# Side-chain recognition between a nanobody and TusC

The target is protein TusC from Buchnera aphidicola.

Target sequence: MNKIAFVFSHSPHGTSFGREGLDAIFGVSSILKKISLFFIGDGVLQLIKSYRSERILARNYTSAFSILSFYNIKNFYCCKSSLLERGLNFNTNFILNVNVLDSCVLRLKLVSYDAIINF

Starting nanobody, numbered sequentially along the chain: QVQLVESGGGLVQAGGSLRLSCAASGFDIRDDEMHWYRQAPGKEREWVAAIMSPGGSTHYADSVKGRFTISRDNAKNTVYLQMNSLKPEDTAVYYCNVDLDNTNTANTNYWGQGTQVTVSA

The two are predicted to dock like this:
Amino acid sequence: MNKIAFVFSHSPHGTSFGREGLDAIFGVSSILKKISLFFIGDGVLQLIKSYRSERILARNYTSAFSILSFYNIKNFYCCKSSLLERGLNFNTNFILNVNVLDSCVLRLKLVSYDAIINF
Amino acid sequence: QVQLVESGGGLVQAGGSLRLSCAASGFDIRDDEMHWYRQAPGKEREWVAAIMSPGGSTHYADSVKGRFTISRDNAKNTVYLQMNSLKPEDTAVYYCNVDLDNTNTANTNYWGQGTQVTVSA
């Protein structure tokens, strides 16, 4: 198993799924040929800074971003329709440099992966 | 070093045709998904077409279906976009994109510098 898509589909609020997903990526990063992160549904909110908790949330996401960069993980994809459904667009100030893609393109990419792991 | 170089852009009248080329180096295009995107001035980059791996299936945005054809020549390591029945709204910088399958690094997504297509009414 060489290509893994890590799909984040849950909101950062009230859950640890985002952190658990990152921990899983780091646990297997040295043995995988290709790692890509996909943000769909409520998972697109993982990419958004919060004004009310910005210092704490931004620090957490900045720390996670530094760890991804240390592992040279740079393949990030975000669902365009999921952003639009939540009143956002690709001009939104994301904490990662994501490729915003149509849902049909995301599905084409996901089919090419050996496994898909949801968080 | 992975590199993508687009060419074949230019000025064409509505209803005309152009063929864009994306010459790839540093990898073999046979095994990788290749995409075309475009970006009009003041607008967001939009997906146009893909040729997938394995199997070589082709896929298109609704706005270009029936008019554009993506193909590849493995011997020349080059991807093409044949654009027919061009409309003024097809005016954009066209970018070639690869999502590499065969690298051990996390950076598998590469872009060319783009080629300008201008369709006059």

All structures and binding effects described here are computational predictions, not measurements.

## 1. D99L

D99L replaces an aspartate in the binder's CDR3 with leucine. Asp99 forms a salt bridge with Lys109 on a target helix and a hydrogen bond with Tyr77 on a target strand. Set against the parent sequence, the mutant shows inferior predicted binding and is dropped.

It cannot be placed reliably on TusC. Leucine offers neither charge nor hydrogen bonding, so the likely cause is the loss of both polar links.

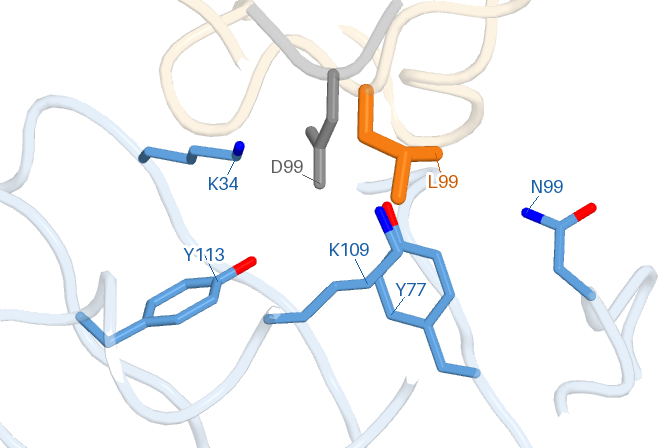
D99L is laid onto the parent pose near target Lys34, Tyr77 and Lys109, with the old side chain gray, the new one orange and target residues blue. Throughout, dashed lines are the polar contacts of just the one model drawn; the text counts only contacts that most of the models share.

## 2. H59Y

H59Y enlarges the ring of His59, a CDR2 residue that rests against the target's helical Leu108. Carrying this mutation, the binder is expected to attach less firmly, and histidine stays.

No dependable binding geometry emerges. Tyrosine generally pairs well with leucine, but its greater length may be hard to accommodate here.

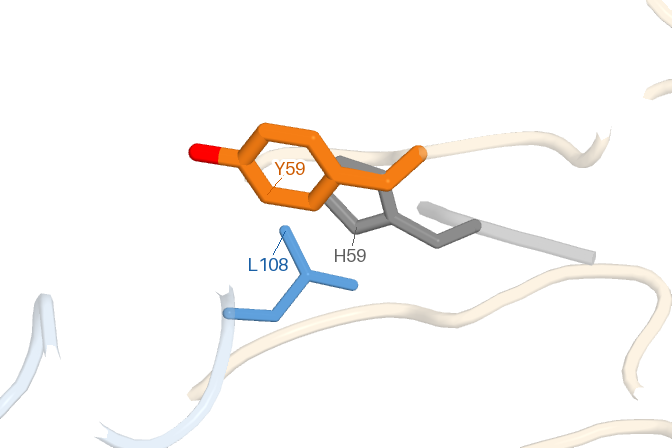
H59Y is shown beside target Leu108.

## 3. M52F

M52F puts phenylalanine in place of CDR2 Met52, which also lies against target Leu108. As a result, predicted affinity decreases, and methionine is kept.

The mutant's placement is uncertain. A flexible methionine can plausibly mould itself around the leucine in a way that a rigid ring cannot.

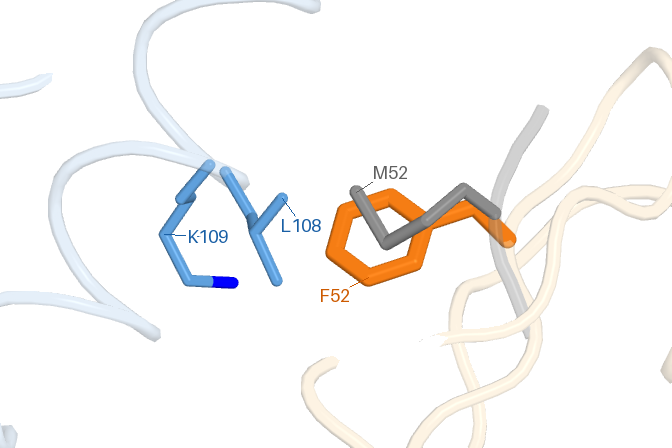
M52F is shown with target Leu108 and Lys109.

## 4. D101G

D101G removes the side chain of CDR3 Asp101, which only grazes target Lys33. In computed binding, the mutant is indistinguishable from the parent sequence, which is retained.

Glycine brushes target Lys34 and Asn75. One marginal contact is traded for others, suggesting that the aspartate contributes little in this pose.

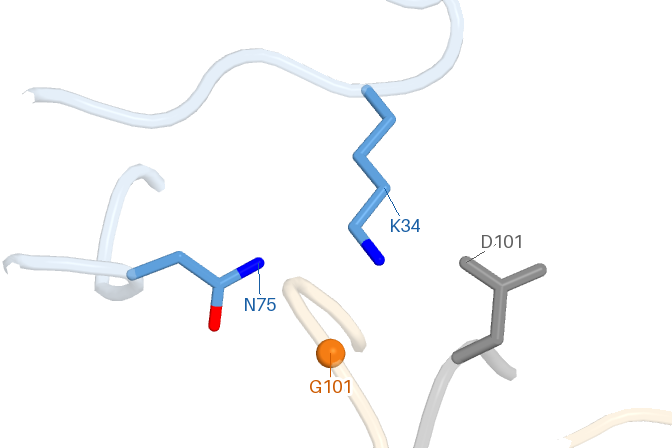
D101G is shown near target Lys34 and Asn75, with the parent laid onto the new pose.

## 5. T105R

T105R introduces a long, positive side chain at CDR3 Thr105, which has no lasting contact with TusC. With this mutation the binder is predicted to attach more firmly, and the mutant becomes the parent sequence.

Arg105 hydrogen-bonds to the backbone of target Ser29, Leu32 and Lys33, while its own backbone bonds to target Asn75. The binder shifts, and its Asn107 gains a hydrogen bond to target Lys34 and a backbone bond to target Asn75. Arginine probably helps by reaching carbonyl oxygens that threonine is too short to engage.

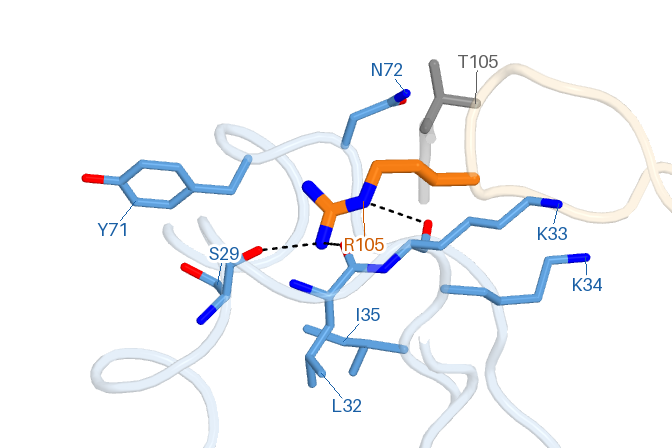
T105R is shown with target residues including Ser29, Leu32, Lys33 and Lys34.

## 6. R105E

R105E reverses the charge of the new arginine that bonds to the target backbone. Predicted affinity falls sharply, so arginine is carried forward.

Glutamate merely skims target Lys74 and Asn75. The pose moves and binder Asn107 loses both its bonds, although framework Trp47 gains contact with target Leu108. A carboxylate cannot donate hydrogen bonds to carbonyls, which likely explains why it fares poorly despite the nearby lysines.

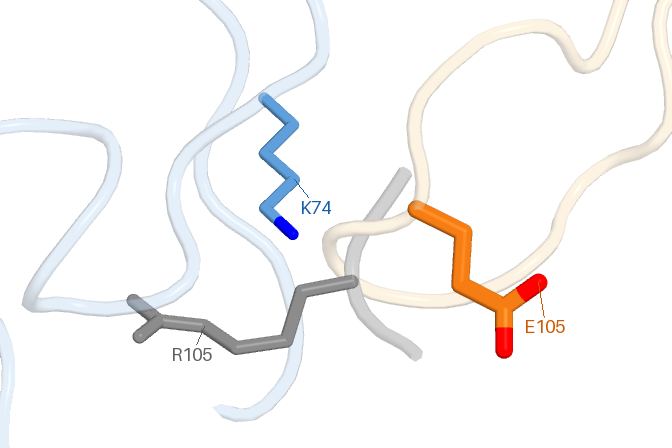
R105E is shown near target Lys74, with the parent laid onto the new pose.

## 7. D101N

D101N converts CDR3 Asp101, which now forms a salt bridge with target Lys34, into its neutral amide. Compared with the parent sequence, the mutant has superior modelled binding and takes its place.

Asn101 hydrogen-bonds to target Lys3 and Lys34, both on strands, and lies against Lys3. As the pose shifts, target Lys34 gains a salt bridge with binder Asp99 and a bond to the backbone of binder Leu100, and binder Trp47 meets target Leu108. Binder Arg105 gives up its bonds to target Leu32 and Asn75, and binder Asn107 its bond to Lys34.

The amide may free Lys34 to pair with Asp99 while still bonding to it. Glycine also removes the charge, without benefit, so the amide itself may matter, although that comparison involves an earlier parent.

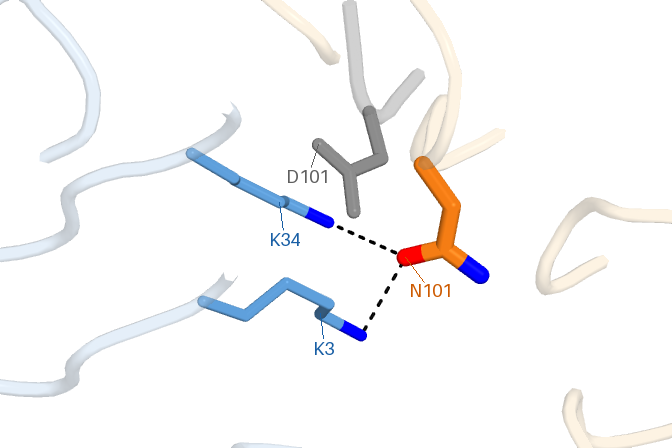
D101N is shown with target Lys3 and Lys34, with the parent laid onto the new pose.

## 8. D99N

D99N makes the same exchange at binder Asp99, which now pairs with target Lys34 and Lys109 and bonds to Tyr77. The binder is expected to attach far less firmly, and the mutation is rejected.

No trustworthy pose is found. Asparagine preserves size and some hydrogen bonding, so this result and the leucine mutant both point to a need for negative charge.

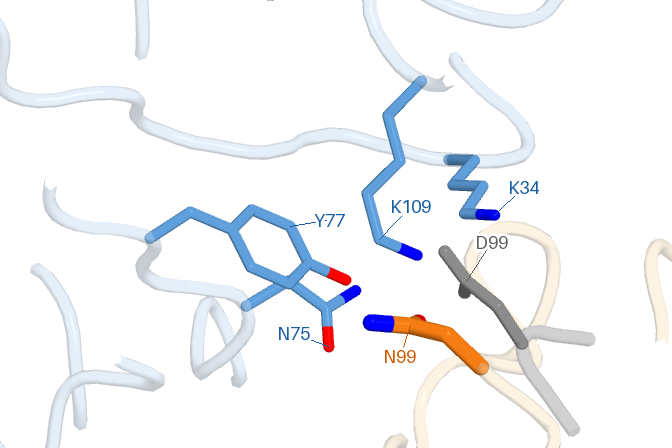
D99N is laid onto the parent pose among target Lys34, Asn75, Tyr77 and Lys109.

## 9. D31S

D31S substitutes serine for CDR1 Asp31, which has no stable partner on the target. Computed affinity holds, and the parent sequence stands.

Serine finds no partner either. Removing an acid seems to cost little when it is not engaged with TusC.

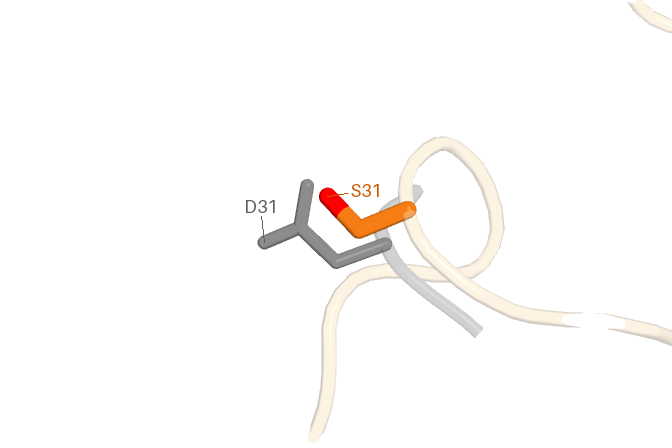
D31S is shown with no target residue close enough to draw.

## 10. N109W

N109W places a bulky indole at CDR3 Asn109, which hydrogen-bonds to target Tyr77. Against the parent sequence, predicted binding is inferior, and asparagine remains.

Tryptophan spreads over target Tyr77, Asn99, Leu101 and Lys109, but the hydrogen bond is gone. The broader contact apparently fails to repay the loss of a specific polar interaction.

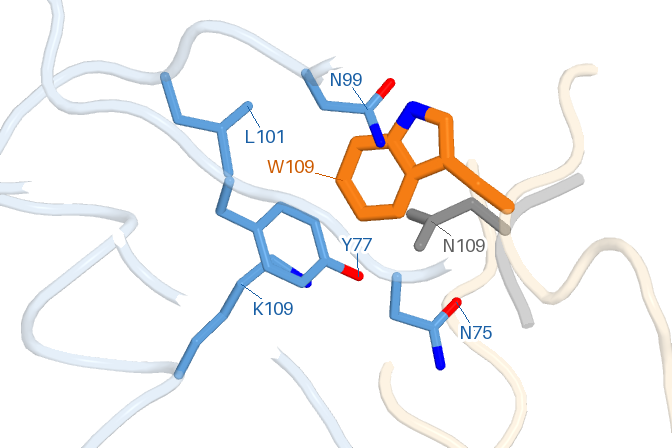
N109W is shown with target Tyr77, Asn99, Leu101 and Lys109.

## 11. T58I

T58I swaps a hydroxyl for hydrocarbon at CDR2 Thr58, which makes no persistent target contact. The binder is predicted to attach about as firmly as before, and the mutation is not adopted.

Isoleucine likewise stays off the target. Binder Pro54 gains contact with target Ser112, to no evident advantage.

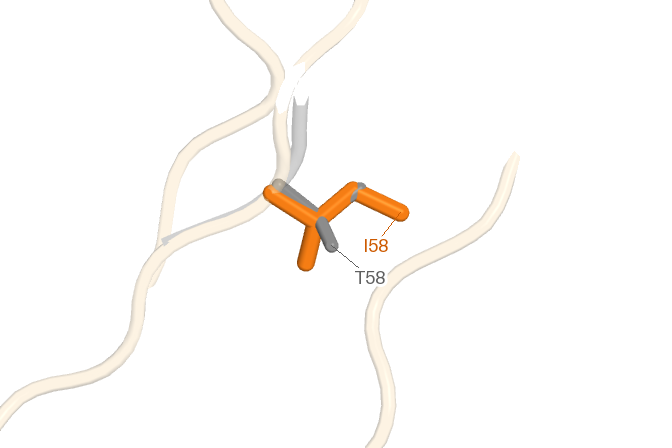
T58I is shown with no target residue within drawing range.

## 12. E33W

E33W replaces CDR1 Glu33, a salt-bridge partner of target Lys109, with tryptophan. Modelled affinity drops steeply as a result, and glutamate is kept.

The mutant has no well-defined bound position. Either the lost charge pair or added bulk against the target helix could be responsible.

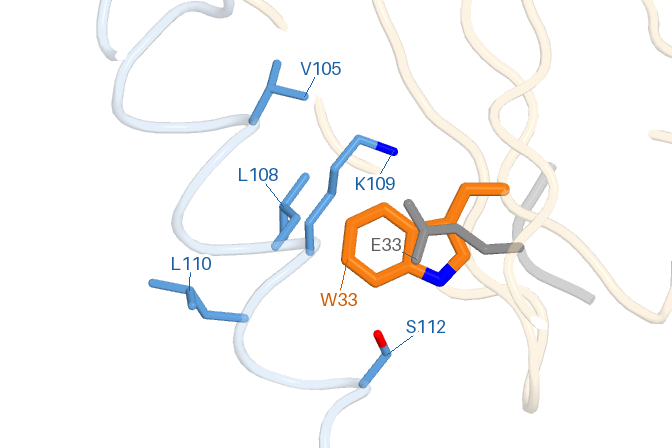
E33W is shown with target Val105, Leu108, Lys109 and Ser112.

## 13. D32N

D32N neutralizes CDR1 Asp32, which does not consistently touch TusC. Predicted binding matches that of the parent sequence, which stays in place.

Asparagine is equally unengaged. Binder Ala106 loses its contact with target Asn72, which therefore appears dispensable.

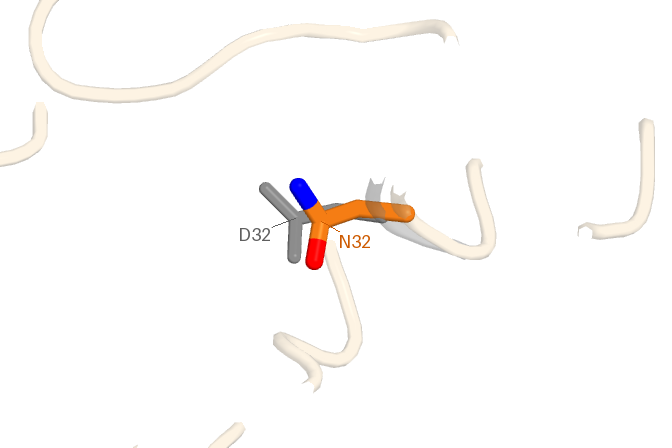
D32N is shown without target residues, none being near enough.

## 14. E33Y

E33Y exchanges binder Glu33, paired with target Lys109, for tyrosine. Carrying it, the binder is expected to hold TusC far less firmly, so glutamate again remains.

The bound geometry is unresolved. Tyrosine is smaller than tryptophan and offers a hydroxyl, yet both fare badly. The missing charge is the likeliest common cause, though both rings could also crowd the site.

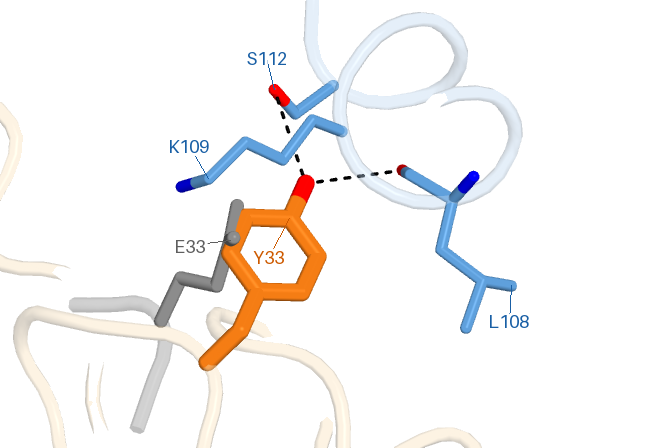
E33Y is shown with target Leu108, Lys109 and Ser112.

## 15. S53A

S53A removes the hydroxyl of CDR2 Ser53, which lightly brushes target Ser112. Predicted affinity is essentially unchanged, and serine is retained.

Alanine has no regular contact with the target, suggesting that the original touch adds little.

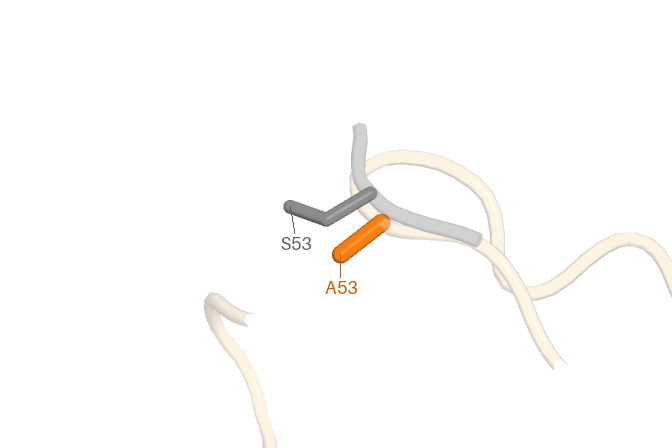
S53A is shown with no target residue close enough to include.

## 16. M52H

M52H puts a polar ring at binder Met52, which leans on target Leu108. Beside the parent sequence, the mutant is far inferior in computed binding and is discarded.

Histidine scarcely reaches Leu108. Binder Glu33 loses its salt bridge with target Lys109, binder Asn101 its bond to target Lys34, and binder Ala106 its contact with target Lys74. New contacts from binder Arg105 to target Ser29 and Ile35, and a backbone bond between Ala106 and target Asn72, do not compensate. Together with M52F, this suggests a need for a side chain that is both nonpolar and flexible.

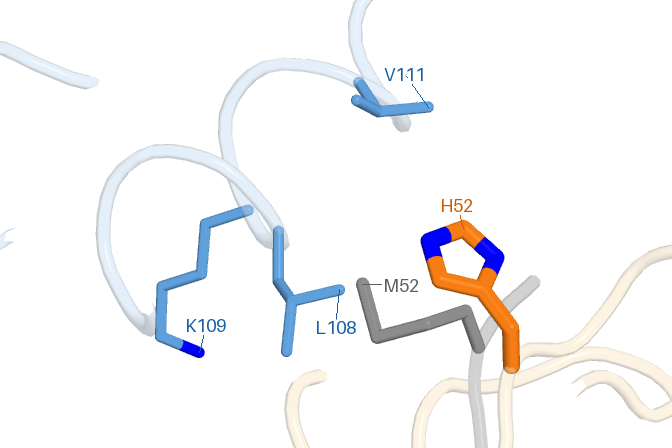
M52H is shown with target Leu108, Lys109 and Val111.

## 17. N107H

N107H introduces histidine at CDR3 Asn107, which now only grazes target Lys74 and Asn75. The binder is predicted to attach with similar firmness, and the parent sequence is kept.

Histidine makes no sustained contact. This position seems peripheral in the current pose, despite its earlier hydrogen bonds.

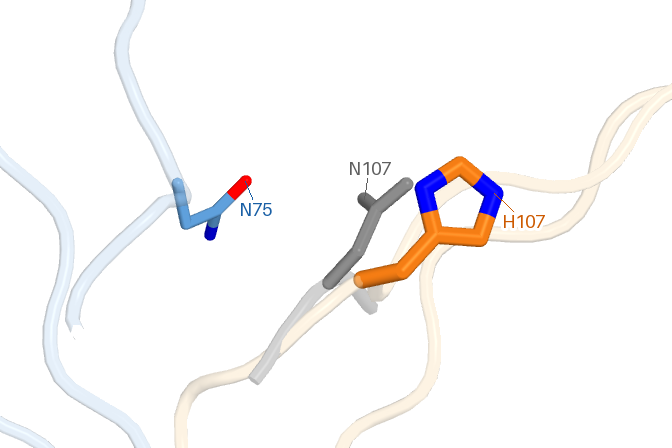
N107H is shown near target Asn75.

## 18. I29V

I29V shortens CDR1 Ile29, which has no settled contact with the target. Expected affinity holds, and the mutation is not taken up.

Valine also stays clear of TusC, so this conservative change probably leaves the interface undisturbed.

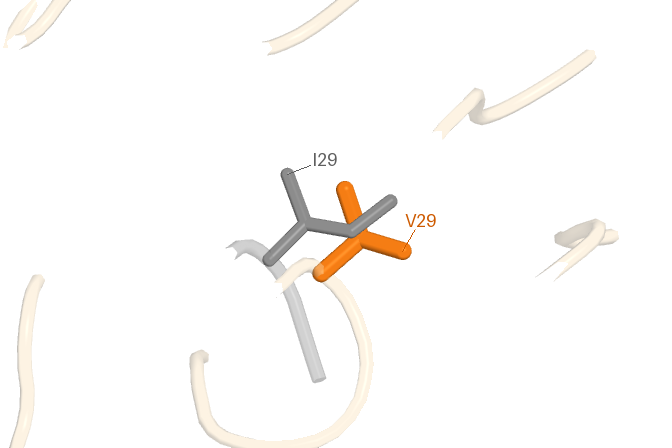
I29V is shown with no target residue near enough to appear.

## What TusC asks of a binder

The best design is T105R/D101N. Its predicted binding is far better than that of the starting nanobody, and its interface is modelled with moderate confidence.

Final sequence: QVQLVESGGGLVQAGGSLRLSCAASGFDIRDDEMHWYRQAPGKEREWVAAIMSPGGSTHYADSVKGRFTISRDNAKNTVYLQMNSLKPEDTAVYYCNVDLNNTNRANTNYWGQGTQVTVSA

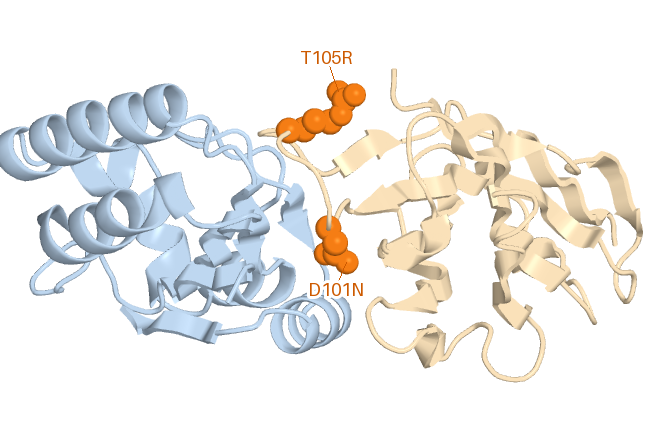
The final complex is shown with TusC pale blue, the binder pale orange and the T105R/D101N side chains as orange spheres.

The predictions favor acids at binder positions 33 and 99, where Glu33 pairs with target Lys109, and Asp99 engages target Lys34, Lys109 and Tyr77. Against target Leu108 they favor the binder's flexible, nonpolar Met52 and compact His59. The framework also takes part, with Trp47 on target Cys104, Val105 and Leu108, and Glu44 on target Lys80 and Phe90, though neither is tested by mutation.

Elsewhere in CDR3 they favor hydrogen bonding: asparagine at 101 for target Lys3 and Lys34, and asparagine at 109 for target Tyr77. The unmutated Thr108 bonds to target Asn75. Arginine is preferred at 105, although the backbone bonds it first makes are not among the steady contacts of the final model.

The changes to avoid are neutral replacements for the paired acids, rings at 52, bulkier aromatics at 59 or 109, and an acid at 105. The substitutions tried at binder positions 29, 31, 32, 53, 58 and 107 make little predicted difference.